Client: A phenylalanine stands out on one loop of this site, right after an arginine. The target is a bacterial DUF2452 domain-containing protein, or possibly one domain of it.

Target sequence: MAMKESKKPDAVVYDKDKQQYNAHILPYATGVGAPQITAPDVSSWKNTQVQTVNHEFKAQFNALKEQYAQMMESYDFNKRIYSSKFSFEPIIGETYFLYLDKQGSDFLSLIPPTQCRFEYLATCTIGPDKIWIKRD

Starting minibinder, 93 residues: SEERERERQRRRRRQLAEMIRGWLRRLSESDYENDDPYLMAMLEEMEYWLRILKAMGASEEELREIIRDLEELEKKVNEKGKEMIREHIEILQ

Predicted starting complex, target first:
Amino acid sequence: MAMKESKKPDAVVYDKDKQQYNAHILPYATGVGAPQITAPDVSSWKNTQVQTVNHEFKAQFNALKEQYAQMMESYDFNKRIYSSKFSFEPIIGETYFLYLDKQGSDFLSLIPPTQCRFEYLATCTIGPDKIWIKRD
Amino acid sequence: SEERERERQRRRRRQLAEMIRGWLRRLSESDYENDDPYLMAMLEEMEYWLRILKAMGASEEELREIIRDLEELEKKVNEKGKEMIREHIEILQ
């Protein structure tokens, strides 16, 4: 019961300047913004180093975020291609075109948009790993 | 090399033939009304694809297979569709 944290609020008050300066230690982000480190005891040197370290981790976080976004775009495109209608075996490195038929289904074709009356969606190639690359 | 390019063109031609045959089978197996606007639109586009295939020098066997598929589809379409399919067959002959 009375072993609750030393809720002596007064000691906390003046360390308010230090605690304010120490800012809250943020938990490591699980998908919300870049993580940030704060120091509980701040000197000019510590504060400078913390700013540098936070900048570096923010840069790394943003690079990973960009890589993930690019991977998801590729995944979504490949899901769309492999769900589309085609009955031929695509040739690695050749260009193909994705169209929308009038019933709203995707189909893959060799016929370029200058010679096809259906709605053009994308130009693509297939790599040796069987992953499709959007070229437009 | 010239031989490599000829083989590439033959592969592209076979792909186009398979694309056309895939569409003809799909249309033949569907439950569309015999005058459905989607079916008619596909038949109009098919004429263009068949002219391209013919210009690419499709083999007699490839053309014969496509003609058989067109004849099966002809049984399921209205008189306007039958006329279009007969014109398609003429392109291939």
């Amino acid at each position: 019961m009375a072993m609750k944290e030393s809720k002596k609020p007064d000691a906390v008050v003046y360390d308010k300047d230090k605690q304010q300066y120490n800012a809250h230690i943020l938990p490591y982000a699980t998908g919300v913004g870049a993580p940030q480190i704060t120091a509980p005891d701040v000197s000019s040197w510590k504060n400078t180093q913390v700013q540098t370290v936070n900048h570096e981790f923010k840069a790394q976080f943003n690079a990973l975020k960009e890589q993930y976004a690019q991977m998801m775009e590729s995944y979504d495109f490949n899901k769309r291609i492999y769900s589309s209608k085609f009955s031929f075996e695509p040739i690695i490195g050749e260009t193909y075109f994705l169209y929308l038929d009038k019933q709203g289904s995707d189909f893959l074709s060799l016929i370029p948009p200058t010679q096809c009356r259906f709605e053009y969606l994308a130009t693509c190639t297939i790599g040796p790993d069987k992953i499709w690359i959007k070229r437009d | 090399s010239e031989e490599r390019e000829r083989e590439r063109q033959r592969r592209r031609r076979r792909q186009l033939a398979e694309m056309i045959r895939g569409w003809l089978r799909r249309l033949s197996e569907s439950d569309y009304e015999n005058d459905d606007p989607y079916l008619m639109a596909m038949l109009e586009e098919m004429e263009y694809w068949l002219r391209i295939l013919k210009a690419m020098g499709a083999s007699e066997e490839e053309l014969r297979e496509i003609i058989r598929d067109l004849e099966e589809l002809e049984k399921k379409v209205n008189e306007k569709g039958k006329e279009m399919i007969r014109e398609h067959i003429e392109i291939l002959q």

How do they meet?

Consultant: That phenylalanine is the target's F118, and the binder's second helix lies against it and R117. The first helix runs across the target's E94, F88, L110 and K85. Every structure and binding effect here is computed, not measured. Each design adds substitutions to the reference, the best binder so far, which is initially your starting sequence.

Client: What do R12→A and R26→E do in the first helix?

Consultant: They are predicted to weaken binding greatly, leaving no reliable pose. Alanine cannot replace R12's salt bridge to the target's E94 or match its packing on L110. R26 lies against the target's K85, where glutamate might seem welcome, but the two effects cannot be separated.

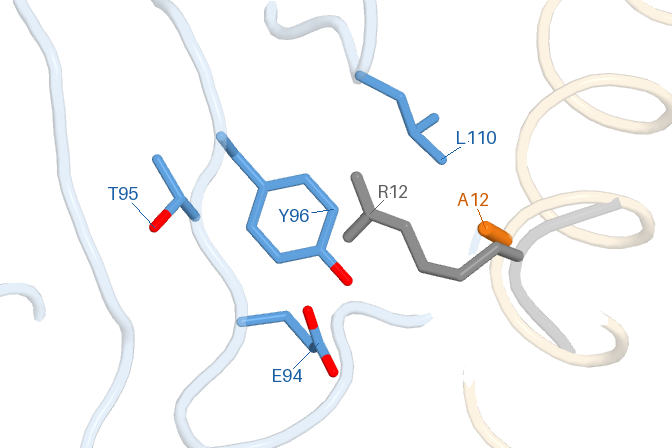
R12→A near the target's E94 and L110, with the old side chain gray, the new one orange and target residues blue. The close-ups each come from a single predicted structure, whose polar contacts are dashed; the text follows the consensus of the predictions, so the two can differ.

Client: What about R8→Y, E44→R and E45→V?

Consultant: Predicted binding weakens sharply, and the binder's placement becomes uncertain. R8's salt bridge to the target's E94 is given up. In the second helix, E45 forms a salt bridge with the target's R117 and a hydrogen bond to its backbone, neither of which a valine side chain can make. R44 may also repel R117.

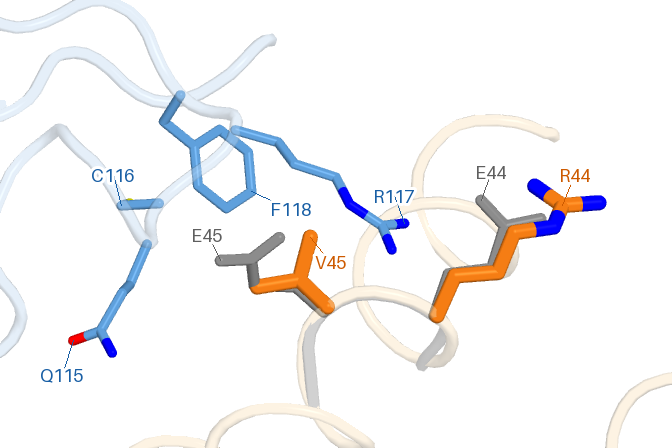
E45→V and E44→R beside the target's R117 and F118.

Client: And R11→F, E45→D and I52→F?

Consultant: This design is predicted to weaken binding severely, with no trustworthy pose. R11 rests on the target's I91, while I52 only grazes I111 and Q115. The new rings may fit poorly, or aspartate may be too short to reach R117.

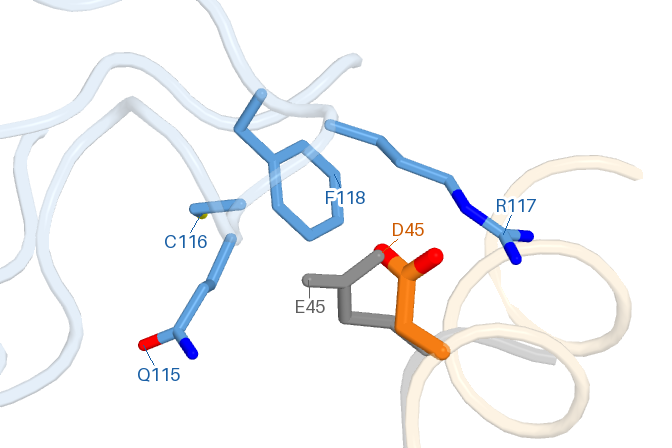
E45→D with the target's Q115, C116, R117 and F118.

Client: How do E18→L and M19→Q fare in the first helix?

Consultant: They are predicted to strengthen binding, and both enter the reference. L18 keeps contact with the target's F88, though a backbone hydrogen bond to S87 goes. Like methionine, Q19 lies against F88 and S109, but its amide adds hydrogen bonds to S109 and the L110 backbone. Those bonds plausibly help, although neither substitution is isolated. The gain comes despite E45 losing its salt bridge to R117.

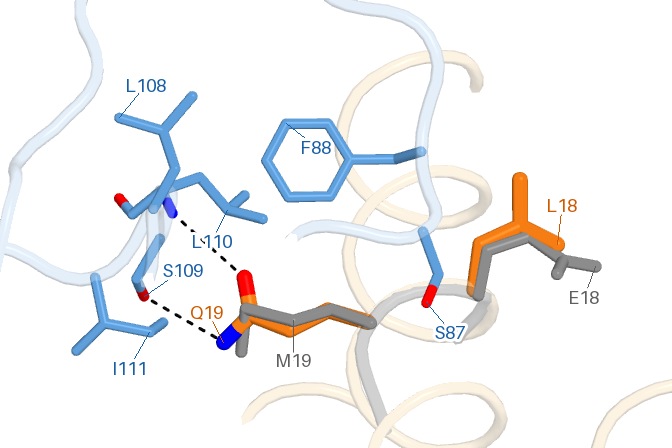
M19→Q and E18→L among the target's S87, F88, S109 and L110.

Client: What does Y48→T do in the second helix?

Consultant: It strengthens predicted binding, so T48 is carried forward. Tyrosine packs against the target's R117 and hydrogen-bonds to it, whereas threonine merely brushes Q115. Contacts are lost in the first helix too, so the contacts do not explain the improvement.

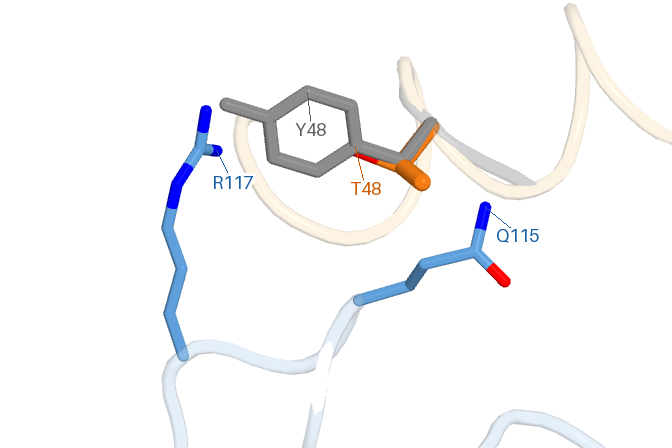
Y48→T near the target's Q115 and R117.

Client: Suppose we combine R12→K, A41→S and E45→R?

Consultant: Much weaker binding is predicted, with no dependable pose. Lysine keeps R12's charge but has less reach toward the target's E94. Serine puts a polar group where A41 meets K102 and F118. R45 brings positive charge to the target's R117 and cannot accept glutamate's backbone hydrogen bond. Any of these could contribute.

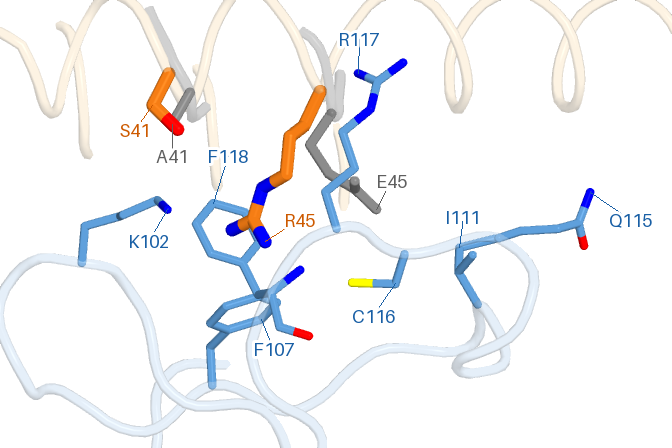
E45→R and A41→S near the target's K102, R117 and F118.

Client: What happens with Y38→N and E45→Y?

Consultant: The pair is predicted to weaken binding drastically, and the pose is unresolved. In the second helix, Y38 hydrogen-bonds to the target's D101 and lies against it, K102 and Q103. Asparagine probably cannot cover that surface, while a ring at 45 may disrupt the fit against R117.

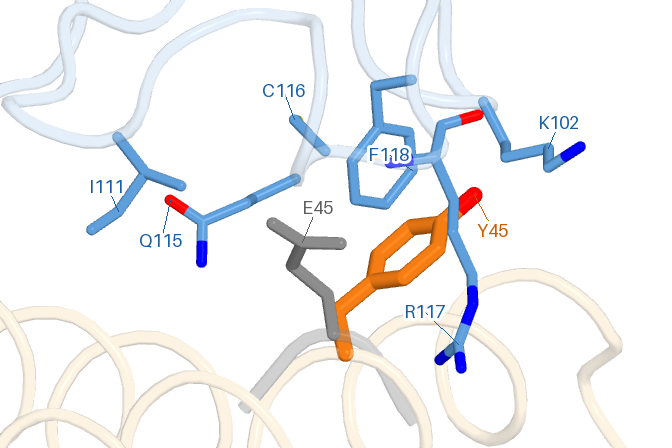
E45→Y with the target's C116, R117 and F118.

Client: And E45→F by itself?

Consultant: That alone weakens predicted binding greatly, with no convincing placement. E45 nestles against the target's C116 and F118 while hydrogen-bonding to the R117 backbone. A ring might suit F118, but it cannot keep that bond, which suggests packing is not enough here.

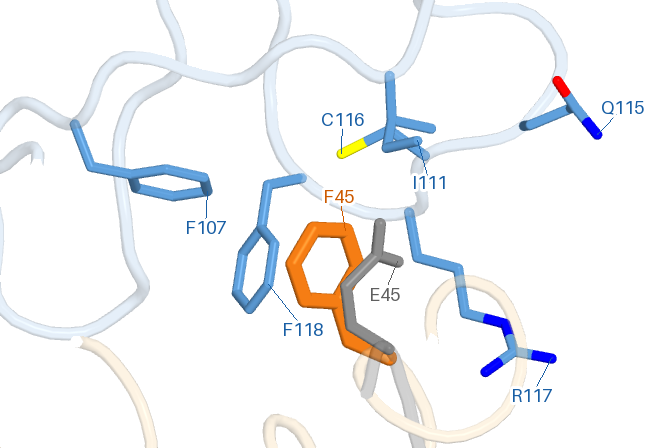
E45→F beside the target's C116, R117 and F118.

Client: How about Q19→E with A41→Y?

Consultant: These are predicted to weaken binding. E19 keeps glutamine's contacts, and Y41 adds packing and a backbone hydrogen bond at the target's R117, where E45 regains its salt bridge. However, W23 loses the target's K85, Y38 stops packing on D101, and E45 leaves C116. Enclosing a charge at 19 may be costly, but the cause is not isolated.

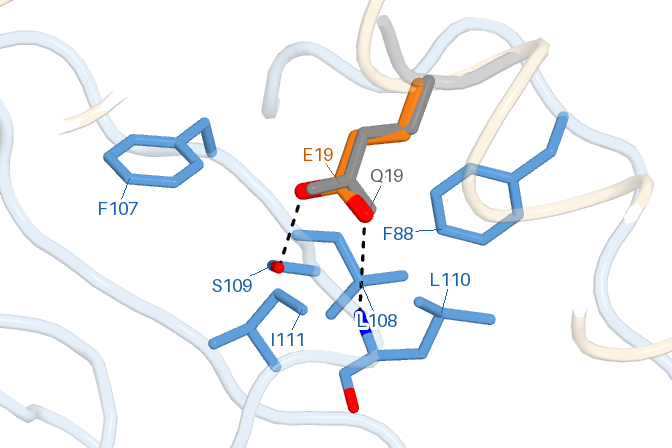
Q19→E among the target's F88, S109 and L110.

Client: What comes of R8→K and E45→I?

Consultant: Predicted binding is far weaker, and no pose is secure. Lysine could still pair with the target's E94, though with different geometry from R8. Isoleucine removes E45's hydrogen bond to the R117 backbone, which may be enough to account for the loss.

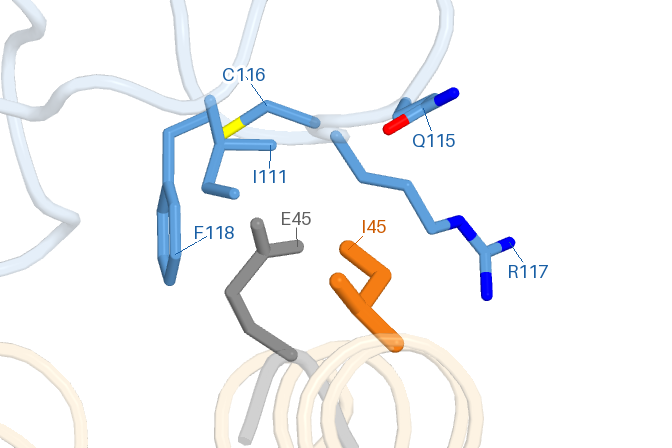
E45→I near the target's C116, R117 and F118.

Client: And Q15→T, E44→Q and E45→P?

Consultant: They are predicted to weaken binding heavily, leaving the pose in doubt. In the first helix, Q15 fits among the target's F88, I91, Y96 and L110, hydrogen-bonding to Y96 and the E89 backbone. Threonine is probably too short for that. E44 hardly meets R117, but proline at 45 removes the carboxylate and may distort the second helix.

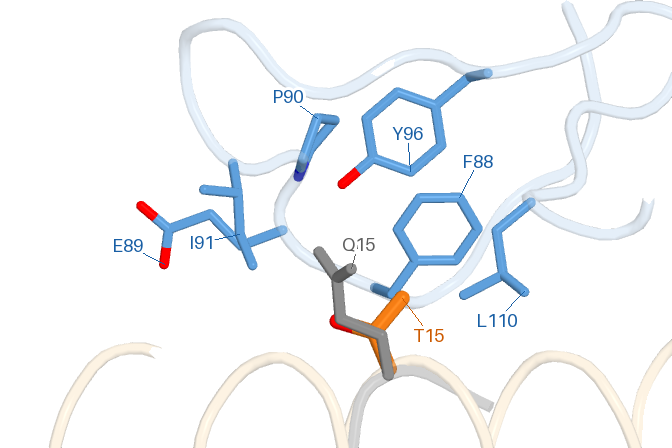
Q15→T among the target's F88, E89, I91, Y96 and L110.

Client: What of L16→F and L18→R?

Consultant: The prediction is greatly weakened binding, without a reliable pose. These first-helix leucines rest on the target's I111 and F88, respectively. Phenylalanine may crowd the former, and arginine puts a long, charged side chain by the latter. Their shares are unknown.

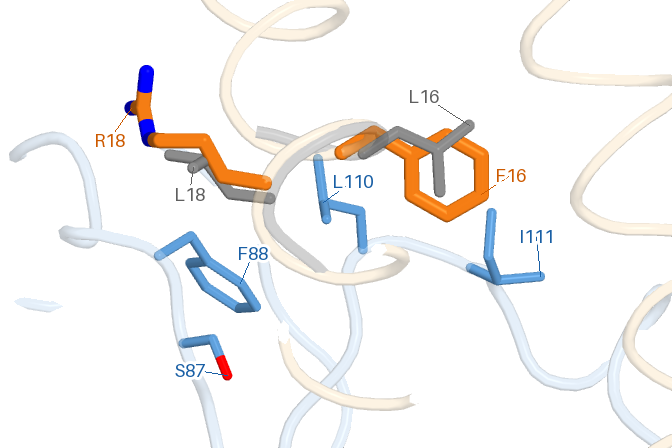
L16→F and L18→R near the target's F88 and I111.

Client: How does E45→L do?

Consultant: It is predicted to weaken binding sharply, with the placement uncertain. Leucine is close to glutamate in size and could pack on the target's F118, but it offers the R117 backbone no hydrogen-bond acceptor. That points to the polar tip as important.

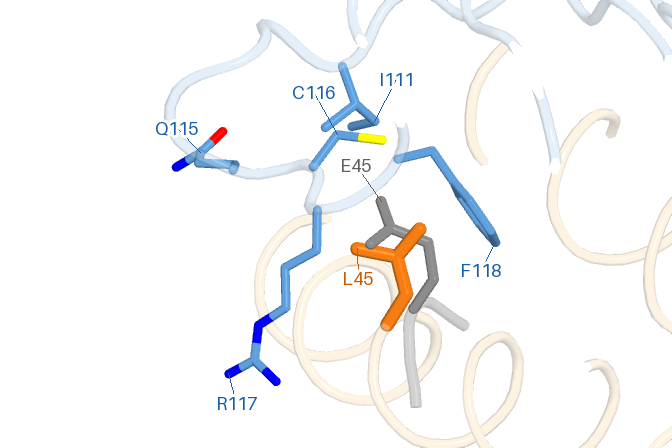
E45→L beside the target's C116, R117 and F118.

Client: What about L18→N?

Consultant: Predicted binding is essentially unchanged, and the reference keeps L18. Asparagine lies against the target's F88 as leucine does, and R26 picks up a hydrogen bond to S87. Position 18 apparently need not be hydrophobic, which hints that Q19 mattered more in their earlier pairing.

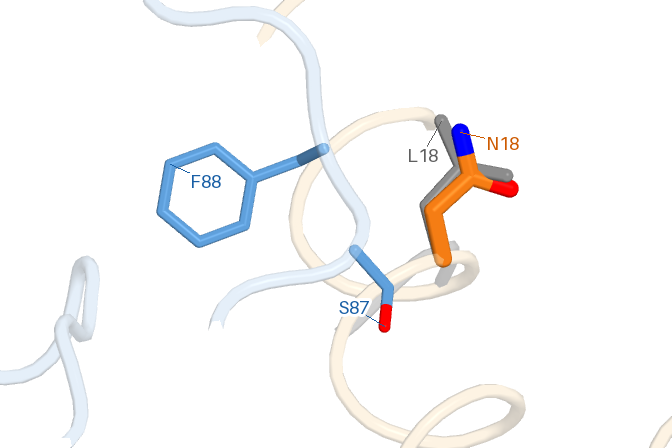
L18→N with the target's S87 and F88.

Client: And G22→S with W23→K?

Consultant: Together they weaken predicted binding severely, and no pose is well supported. In the first helix, W23 spreads its ring over the target's K85 and F107. Lysine gives up that broad surface and brings like charges together. Serine also adds bulk where G22 skims S87.

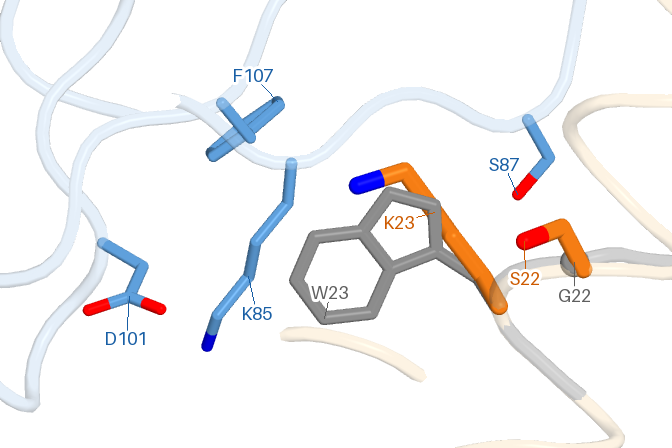
W23→K and G22→S near the target's K85, S87 and F107.

Client: What does A41→R do?

Consultant: It is predicted to weaken binding greatly, with no credible pose. A41 touches the target's K102 and F118, close to R117. Arginine would sit near those positive side chains, so repulsion is a likely explanation.

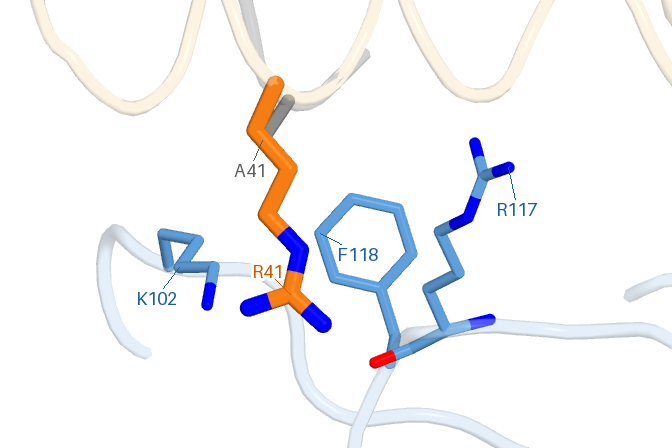
A41→R among the target's K102, R117 and F118.

Client: How about E45→D alone?

Consultant: Predicted binding weakens drastically, and the pose becomes unreliable. Aspartate keeps the charge but is one carbon shorter. Bonding to the target's R117 backbone while packing on C116 and F118 seems to require glutamate's reach.

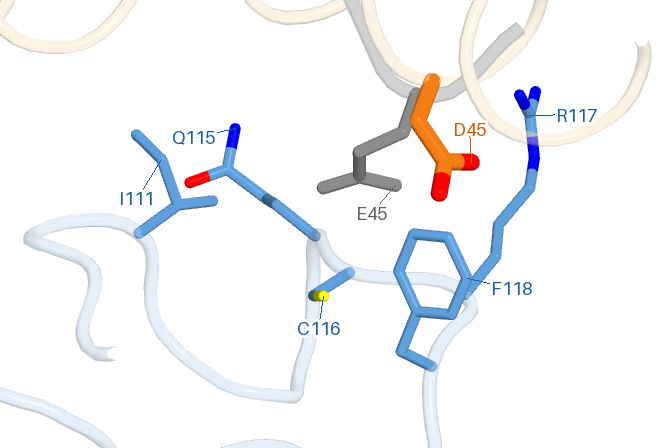
E45→D beside the target's C116, R117 and F118.

Client: What do Q19→E and W49→M give?

Consultant: Weaker binding is predicted. E19 again preserves glutamine's contacts, but in the second helix methionine only grazes the target's I111, which W49 packs against. R26 gains a hydrogen bond to S87, while W23 loses K85. Both designs containing E19 fall behind, though each has another substitution that could be responsible.

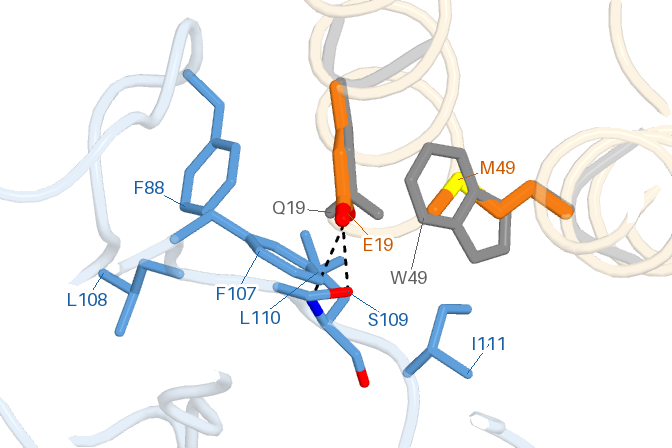
Q19→E and W49→M near the target's S109, L110 and I111.

Client: And R26→Y, M40→I and A41→F?

Consultant: This design is predicted to strengthen binding and becomes the reference. Y26 takes over R26's contact with the target's K85 without the positive charge. Neither residue at 40 makes steady contact. F41 retains alanine's partners, K102 and F118, and reaches R117 too. E45 regains its salt bridge to R117, and W23 adds contact with D101. Uncharged rings may suit these positive patches, but no substitution can take sole credit.

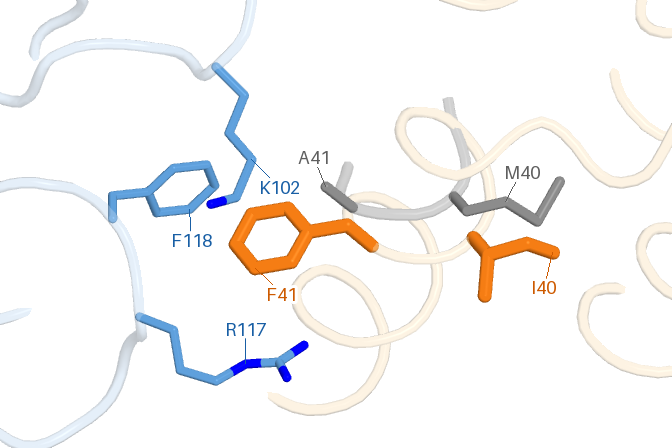
A41→F and M40→I with the target's K102, R117 and F118.

Client: Which design is best overall?

Consultant: That one, which carries E18→L, M19→Q, R26→Y, M40→I, A41→F and Y48→T. It is predicted to bind far more strongly than the start, with a confidently modelled interface.

Final sequence: SEERERERQRRRRRQLALQIRGWLRYLSESDYENDDPYLIFMLEEMETWLRILKAMGASEEELREIIRDLEELEKKVNEKGKEMIREHIEILQ

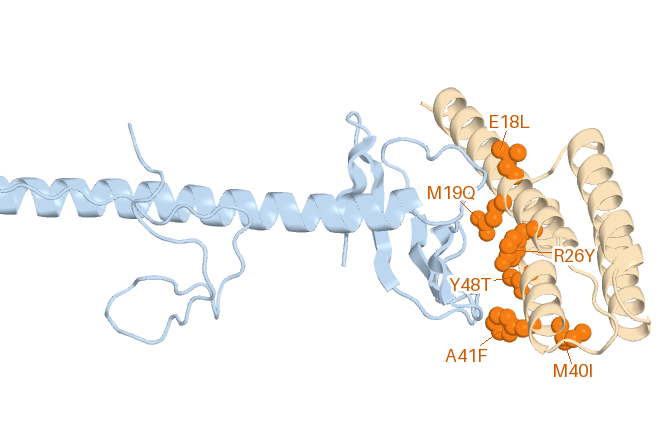
The final complex, with the target pale blue, the binder pale orange and side chains that differ from the start as orange spheres.

Client: So what does this target want from a binder?

Consultant: The predictions most clearly favor glutamate at binder position 45, reaching the target's R117 backbone and packing against C116 and F118. Phenylalanine, leucine and even aspartate each weaken predicted binding greatly. Nearby, they favor threonine over tyrosine at 48 and disfavor arginine at 41, where the best design has phenylalanine.

The other preferences are less certain because they come from combined substitutions. On the first helix, the predictions favor R8 and R12 opposite the target's E94, Q15 bonding to Y96 and the E89 backbone, and neutral Q19 bonding to S109 and the L110 backbone. They also favor broad rings: W23 and Y26 at the target's K85, Y38 at D101, and W49 at I111. Position 18 accepts leucine or asparagine against F88. They argue against shortening those polar side chains, removing those rings, or adding positive charge beside the target's K85, K102 and R117.